The target is a ricin B lectin domain-containing protein from the Paniceae grasses, and the sequence used may be one domain of it. Its binding site consists mostly of loops.

Target sequence: MPQHIRIFCREDINLSVAVRGSTVVLARTNPADESQHWVQEFSGSGMVTDDEGQRAFALVNKATGLALVNKNLITPSDNNLHVQLAPYFGDVRVDLSMLWTLGAADLGGGFREVRVLRDTTQTLNGLGGNVRDGTVVGIFPSHQESPNAVWNLAPVHVSDAE

The starting design is a 63-residue minibinder: MIIKIGNVTLDIQPLDSDDPDIEKLRVIIRYPQAPDHPVIIDIDDVNNPENIQTLIDVVEQLL

Co-folded model of the target and the binder:
Amino acid sequence: MPQHIRIFCREDINLSVAVRGSTVVLARTNPADESQHWVQEFSGSGMVTDDEGQRAFALVNKATGLALVNKNLITPSDNNLHVQLAPYFGDVRVDLSMLWTLGAADLGGGFREVRVLRDTTQTLNGLGGNVRDGTVVGIFPSHQESPNAVWNLAPVHVSDAE
Amino acid sequence: MIIKIGNVTLDIQPLDSDDPDIEKLRVIIRYPQAPDHPVIIDIDDVNNPENIQTLIDVVEQLL
Repeated sequence: MPQHIRIFCREDINLSVAVRGSTVVLARTNPADESQHWVQEFSGSGMVTDDEGQRAFALVNKATGLALVNKNLITPSDNNLHVQLAPYFGDVRVDLSMLWTLGAADLGGGFREVRVLRDTTQTLNGLGGNVRDGTVVGIFPSHQESPNAVWNLAPVHVSDAE
Repeated sequence: MIIKIGNVTLDIQPLDSDDPDIEKLRVIIRYPQAPDHPVIIDIDDVNNPENIQTLIDVVEQLL
């Protein structure tokens, strides 16, 4: 059985990426809440990488079975910056909108960027900063010094329930 | 070798293989939405039809 992960935000390590209704948000970490658990799924049929050689993967939510998706226009103006959720079909066919890469640089404590494969200048972001329970997760231009834009993909472990 | 398909450019480069019966390729795919950040596919066996289908699917999504 593949190991599940949580995705912690550097700005507040007590917040992790979760599905809430149809929205992806930061939520206060709850070890029992599978809406905060993800599978890092590497495509079995594809050896797709970004231009830095990082292998692409999907992020599939344990509670919903839905994959994290970026189908927005990636521009700095007026576009909806929210990520979306969509059904994941595994190894049936590659869907580039579901693919992410980790930045190669450890930005301290195991925290890294989560980059959009189709444009690695755009990264996962707790939108607006000053993150809290309910902060919407989306895409924003890469800024490695912004703690709301840097993440730790950490294994779910039984001791985390303590 | 460079192949153009619409606005997408495939730069196809051979890769070294320890097995002489297996031909490997690196395909660097440049496309207009992010011209400075190509997507790369390493084909570990050109005779594996799943690898070729993946390349086709990726190119189609970038057109």

The binder's fourth strand pairs with the backbone of target M47 and T49, the preceding loop meets target D51, and its helix rests against target L96. All structures and binding outcomes here come from computation, and none has been measured.

## Trial 1: Q61M

What happens when methionine replaces helix residue Q61, which hydrogen-bonds to the backbone of target V94 and L96? Predicted binding is far weaker, and the binder has no reliable placement. Methionine's side chain cannot supply those hydrogen bonds, which probably matters.

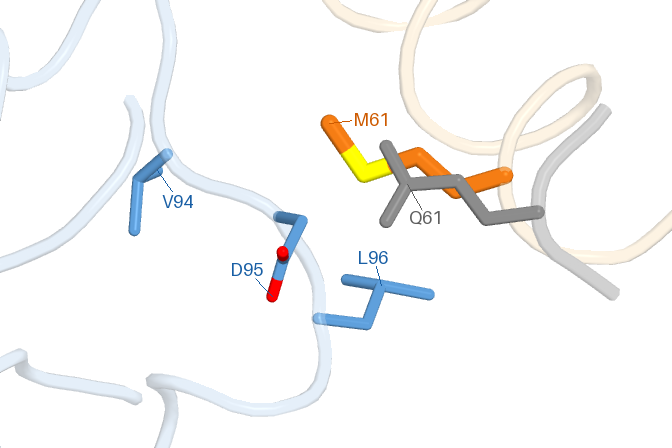
Q61M beside target V94, D95 and L96, with the old side chain gray, the new one orange and target residues blue. Here and below, any dashes link polar atoms that lie close in one sampled model; the description keeps to bonds found in a majority of the models.

## Trial 2: P38Y

How does tyrosine fare in place of loop residue P38, which leans on target D51? The variant underperforms badly in silico and cannot be positioned with confidence. A large ring may not fit here.

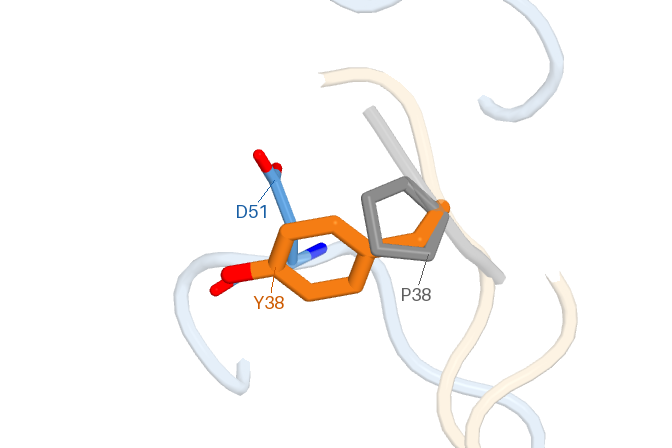
P38Y laid onto the earlier pose, beside target D51.

## Trial 3: Q61I

What if Q61, hydrogen-bonded to target V94 and L96, becomes isoleucine? The swap is computed to be very unfavorable, leaving the binding mode uncertain. As with methionine, hydrophobic surface seems a poor substitute for the amide.

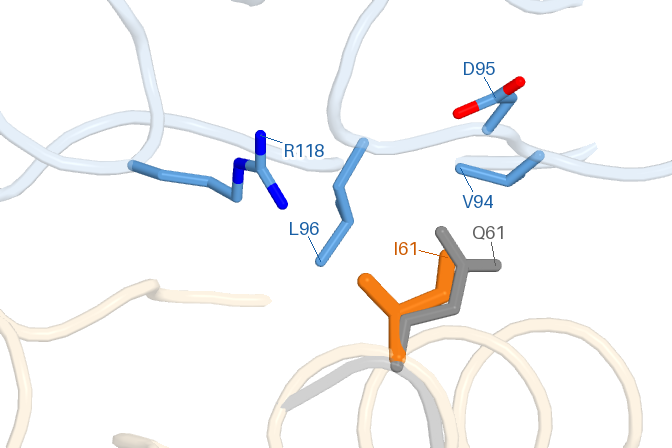
Q61I laid onto the earlier pose, near target V94, L96 and R118.

## Trial 4: T54V

What does valine do in place of helix residue T54, which only grazes target V94? The modelled interface improves greatly, and this becomes the working design. V54 nestles against target M47 and V94. Exchanging a hydroxyl for a methyl preserves the branched shape and probably suits these nonpolar neighbors better.

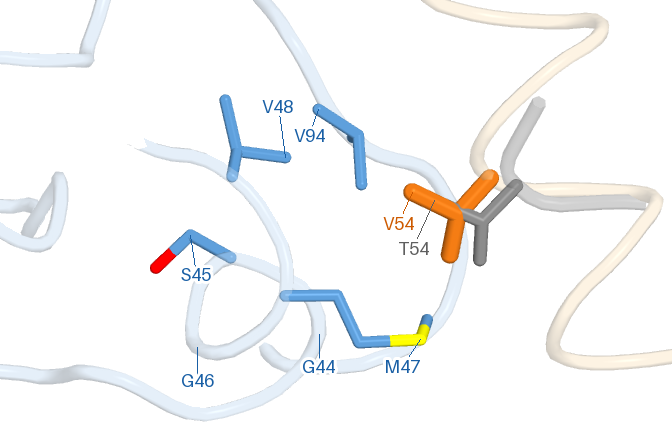
T54V among target G44, M47, V48 and V94.

## Trial 5: D42P

What follows when proline replaces strand residue D42, whose backbone hydrogen-bonds to that of target M47? Predicted affinity is far lower than the working design's, and no dependable arrangement emerges. Proline lacks a backbone NH and restricts the chain's shape, so it likely disrupts the pairing.

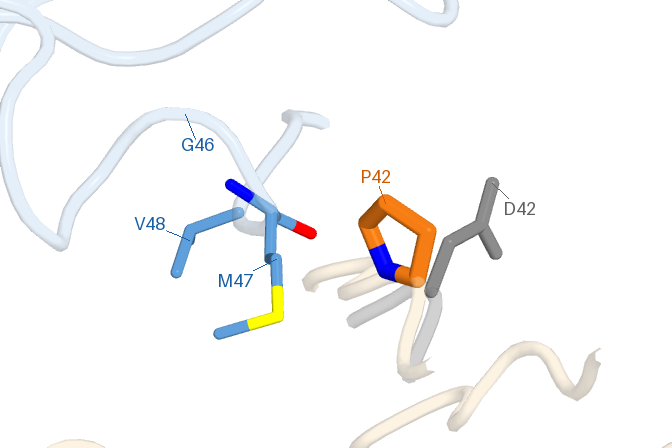
D42P laid onto the earlier pose, alongside target G46, M47 and V48.

## Trial 6: Q33A/P38D

What if Q33, which brushes target D119, becomes alanine, while P38, now backbone-bonded to target D51, becomes aspartate? The modelled interface deteriorates sharply, with no trustworthy placement. Binder D38 might repel target D51, though the two swaps' effects cannot be separated.

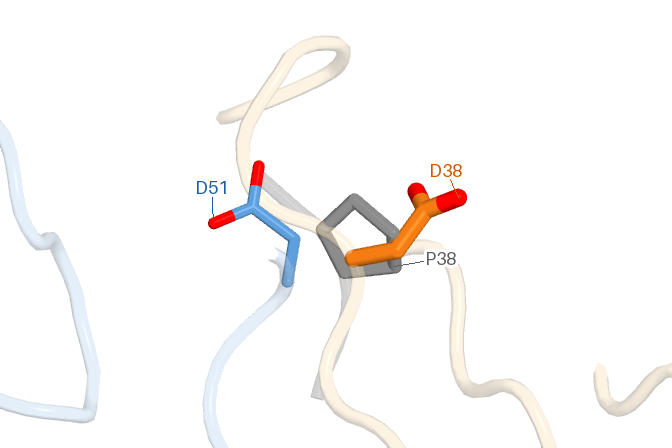
P38D laid onto the earlier pose, next to target D51.

## Trial 7: I41F

How does phenylalanine compare with strand residue I41, which lies against target M47 and V48? Predicted binding is much weaker, and the binder's position is unresolved. The ring may be the wrong shape for the space isoleucine fills.

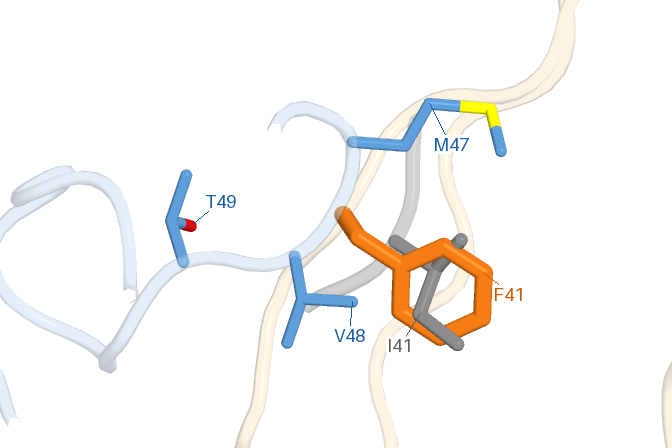
I41F laid onto the earlier pose, by target M47, V48 and T49.

## Trial 8: I43R

What comes of putting arginine at I43, a strand residue that scarcely reaches target M47? It underperforms heavily in silico, giving no convincing complex. So faint a contact does not explain this; isoleucine may instead support the binder's own fold.

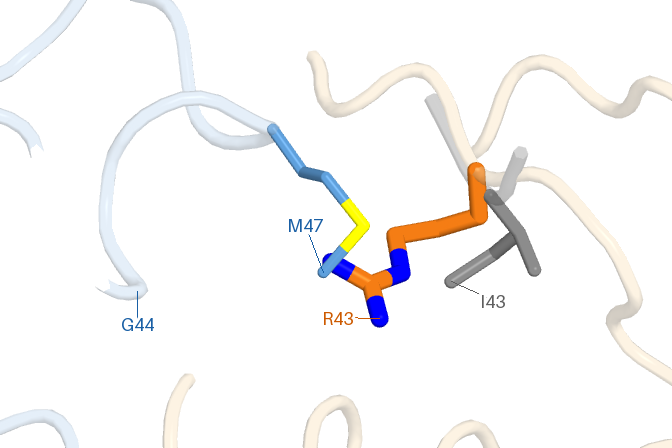
I43R laid onto the earlier pose, near target G44 and M47.

## Trial 9: I41S/D57S

What if serines replace both I41, against target M47 and V48, and helix residue D57, salt-bridged to target R93? The pair is computed to be strongly unfavorable, and docking becomes uncertain. Serine offers neither hydrophobic bulk nor charge, and either loss could be responsible.

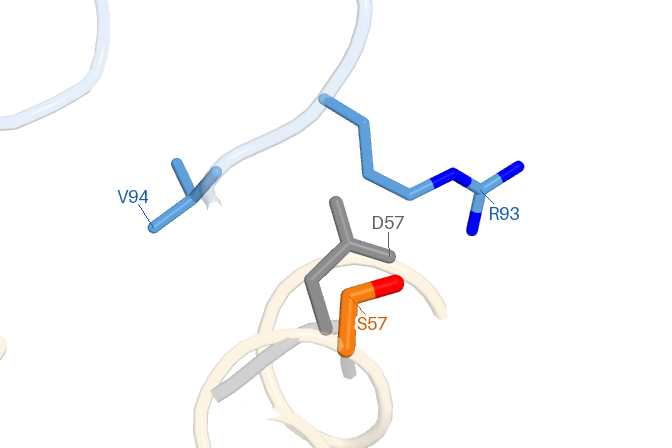
D57S laid onto the earlier pose, facing target R93 and V94.

## Trial 10: Q33K/H37K

What do lysines do in place of Q33, lightly touching target D119, and H37, hydrogen-bonded to target D51 and T120? Predicted affinity is lower. K33 only skims target L73 and I74, K37 keeps neither hydrogen bond, and binder Y31, A34 and I41 lose packing contacts. The loop seems less well seated, though neither swap can be blamed alone.

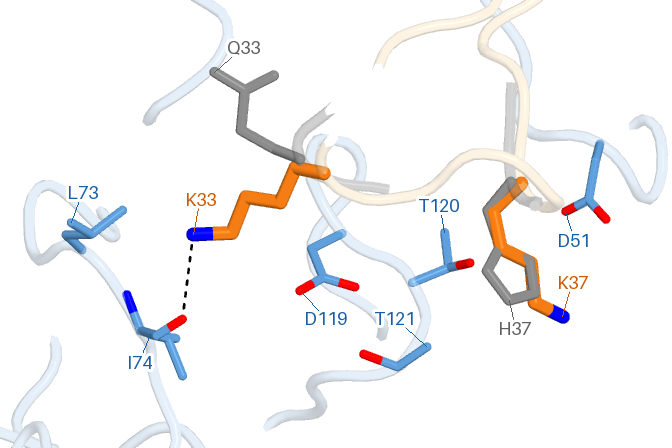
Q33K/H37K with target D51, L73, I74, D119 and T120.

## Trial 11: I41L

What changes when I41, seated on target M47 and V48, becomes its isomer leucine? Predicted binding is far weaker, without a reliable pose. Taken with phenylalanine and, less directly, serine, this suggests that isoleucine's particular branching matters beyond hydrophobicity.

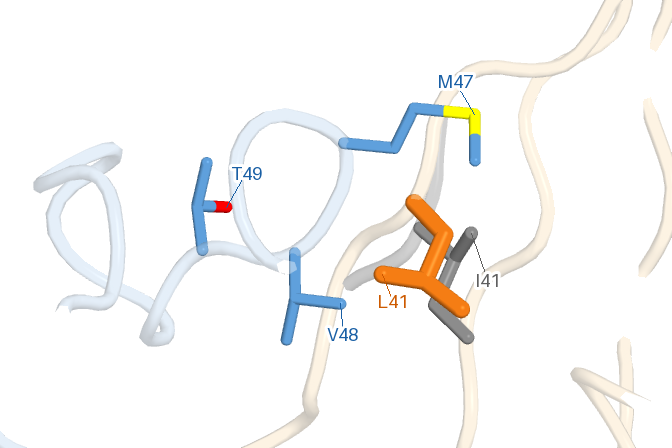
I41L laid onto the earlier pose, by target M47, V48 and T49.

## Trial 12: D44H/E50D

What if loop residue D44, at the fringe of target M47, becomes histidine, while helix residue E50, with no consistent target contact, becomes aspartate? The variant outperforms the working design in silico, and both swaps are carried forward. Binder H44 rests on target M47, while binder D50 still has no regular partner. The ring's contact with methionine is a plausible cause, but it is not tested alone.

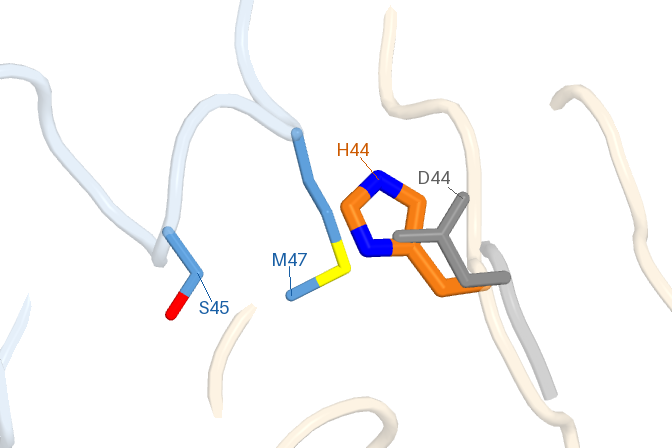
D44H beside target S45 and M47.

## Trial 13: H37K/Q61E

How does the design respond to lysine at H37, hydrogen-bonded to target D51 and T120, plus glutamate at Q61, hydrogen-bonded to target V94 and L96? The modelled interface deteriorates greatly. K37 trades its hydrogen bonds for a salt bridge to target D51. E61 loses its bonds to the target's V94 and L96 backbone and sits near the like charge of target D95. Glutamate lacks glutamine's NH2 donor, making it the likelier culprit, though the pairing leaves doubt.

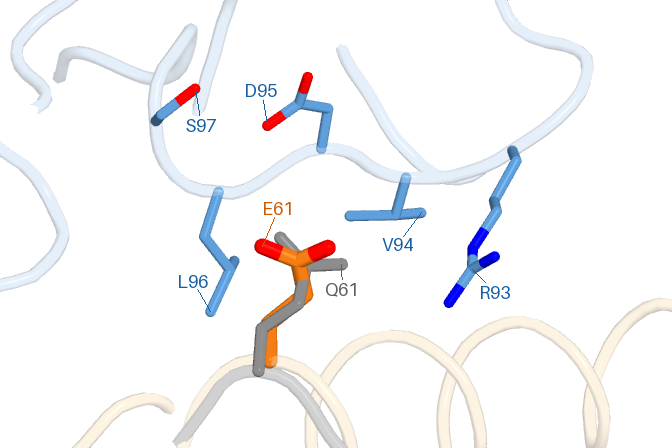
Q61E among target V94, D95 and L96.

## Trial 14: V39N

What does asparagine do in place of strand residue V39, which contacts target L117? Predicted affinity is much lower. The binder shifts: N39 hydrogen-bonds to the backbone of target L117, R118 and T120, while binder H37 loses its bond to target D51. The new polar contacts apparently fail to repay the lost hydrophobic fit.

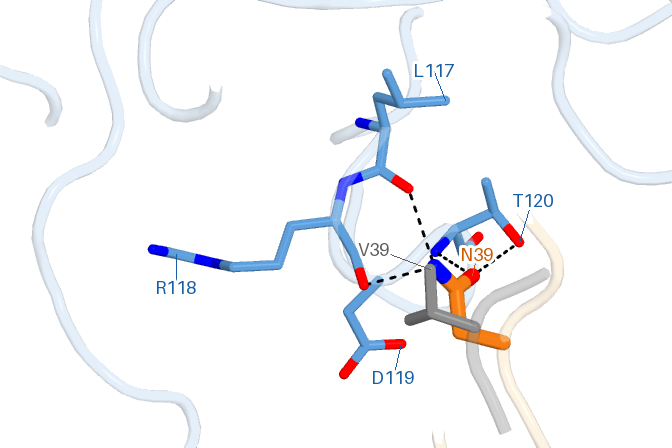
V39N near target L117 through T120, with the old binder laid onto the new pose.

## Trial 15: I40Y

What if tyrosine replaces I40, whose backbone pairs with target T49? The swap is computed to be unfavorable. Y40 keeps the pairing and adds contact with target D50 and D51, but binder Y31 and A34 lose their packing against target R118 and D119. The ring may unsettle the neighboring binder loop.

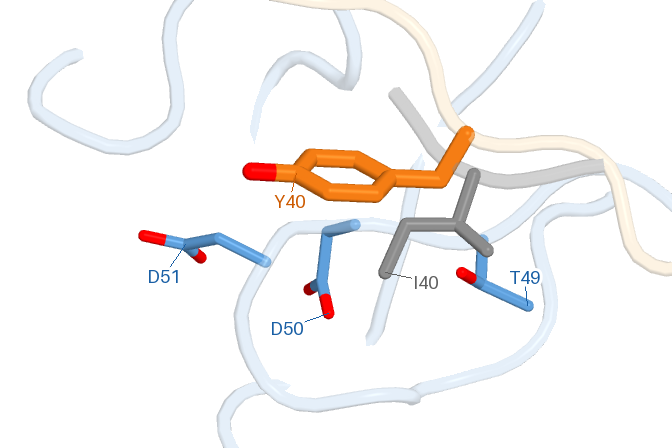
I40Y alongside target T49, D50 and D51.

## Trial 16: Q61L

How does leucine fare at Q61, which both touches target L96 and hydrogen-bonds to the backbone there and at V94? Predicted binding is far weaker, with no credible placement. Every replacement tried here lacks the side-chain amide, pointing to its hydrogen bonds as the need.

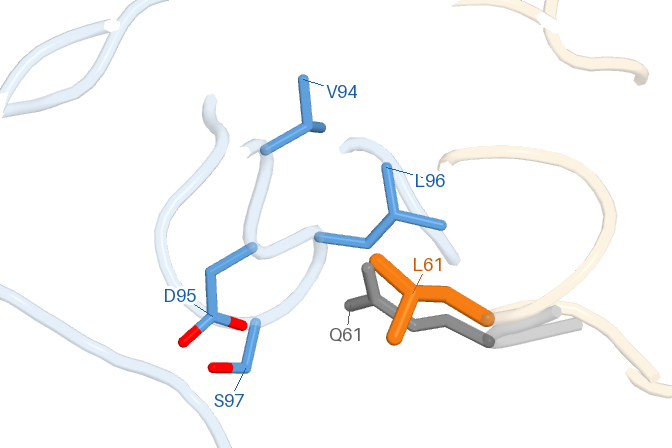
Q61L near target V94, D95 and L96.

## Trial 17: H37K/P38G

What happens with lysine at H37, hydrogen-bonded to target D51 and T120, and glycine at P38, backbone-bonded to target D51? Predicted affinity is essentially unchanged, and the working design stays. Those hydrogen bonds disappear, but K37 still lies against target D51, and binder I40 gains contact with target D50 and D51. These contacts may compensate, so neither histidine nor proline appears indispensable.

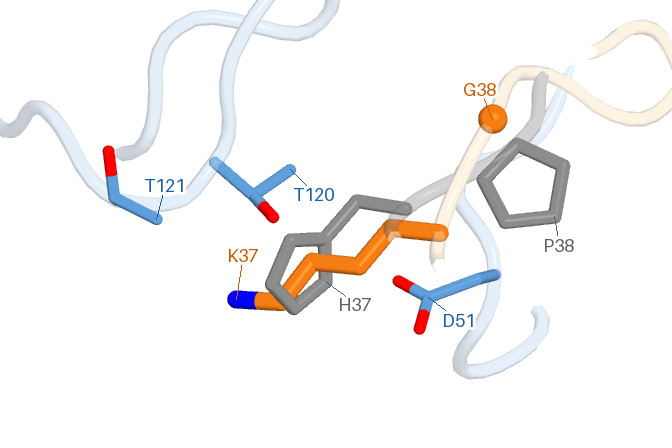
H37K/P38G with target D51, T120 and T121.

## Trial 18: V39I

What does isoleucine do in place of V39, which rests on target L117? Predicted binding is stronger, and the swap is kept. I39 has the same partner. Its extra carbon probably fills the space better while preserving the nonpolar character that asparagine lacks.

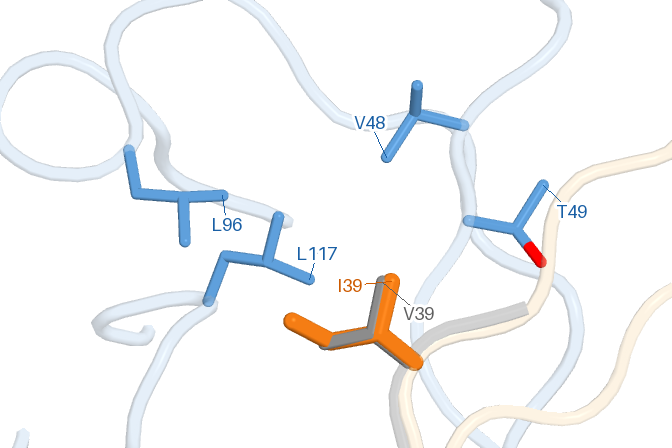
V39I among target V48, T49, L96 and L117.

## What this target wants

The best design carries V39I/D44H/E50D/T54V, has a confidently modelled interface and far outperforms the start in silico.

Its sequence is: MIIKIGNVTLDIQPLDSDDPDIEKLRVIIRYPQAPDHPIIIDIHDVNNPDNIQVLIDVVEQLL

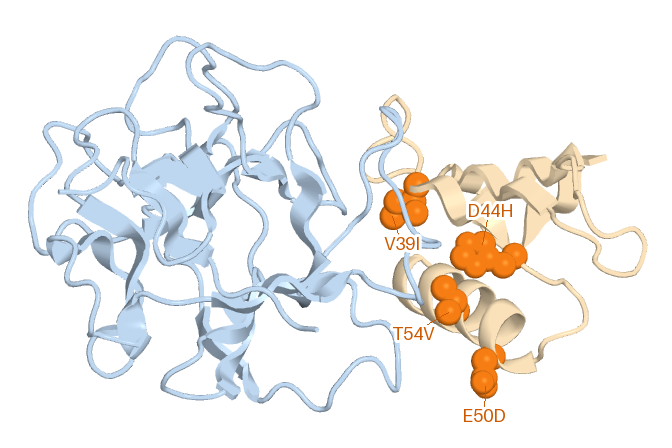
The final complex, with the target pale blue, the binder pale orange and side chains that differ from the start as orange spheres.

The predictions favor a strand whose backbone at positions 40 and 42 pairs with target T49 and M47, flanked by closely fitting hydrophobic side chains: I39 on target L117, I41 on target M47, V54 on target M47 and V94, and V58 and L62 on target L96. They also favor glutamine at binder position 61 for its hydrogen bonds to the target backbone. Histidine at binder position 44 and an acidic residue facing target R93 look useful, although the evidence comes from paired swaps.

On the binder, the predictions disfavor hydrophobic residues at 61, proline at 42, asparagine at 39, arginine at 43, tyrosine at 38 or 40, and even a modest change of shape at 41. Less certainly, they argue against placing negative charge beside target D51 or D95.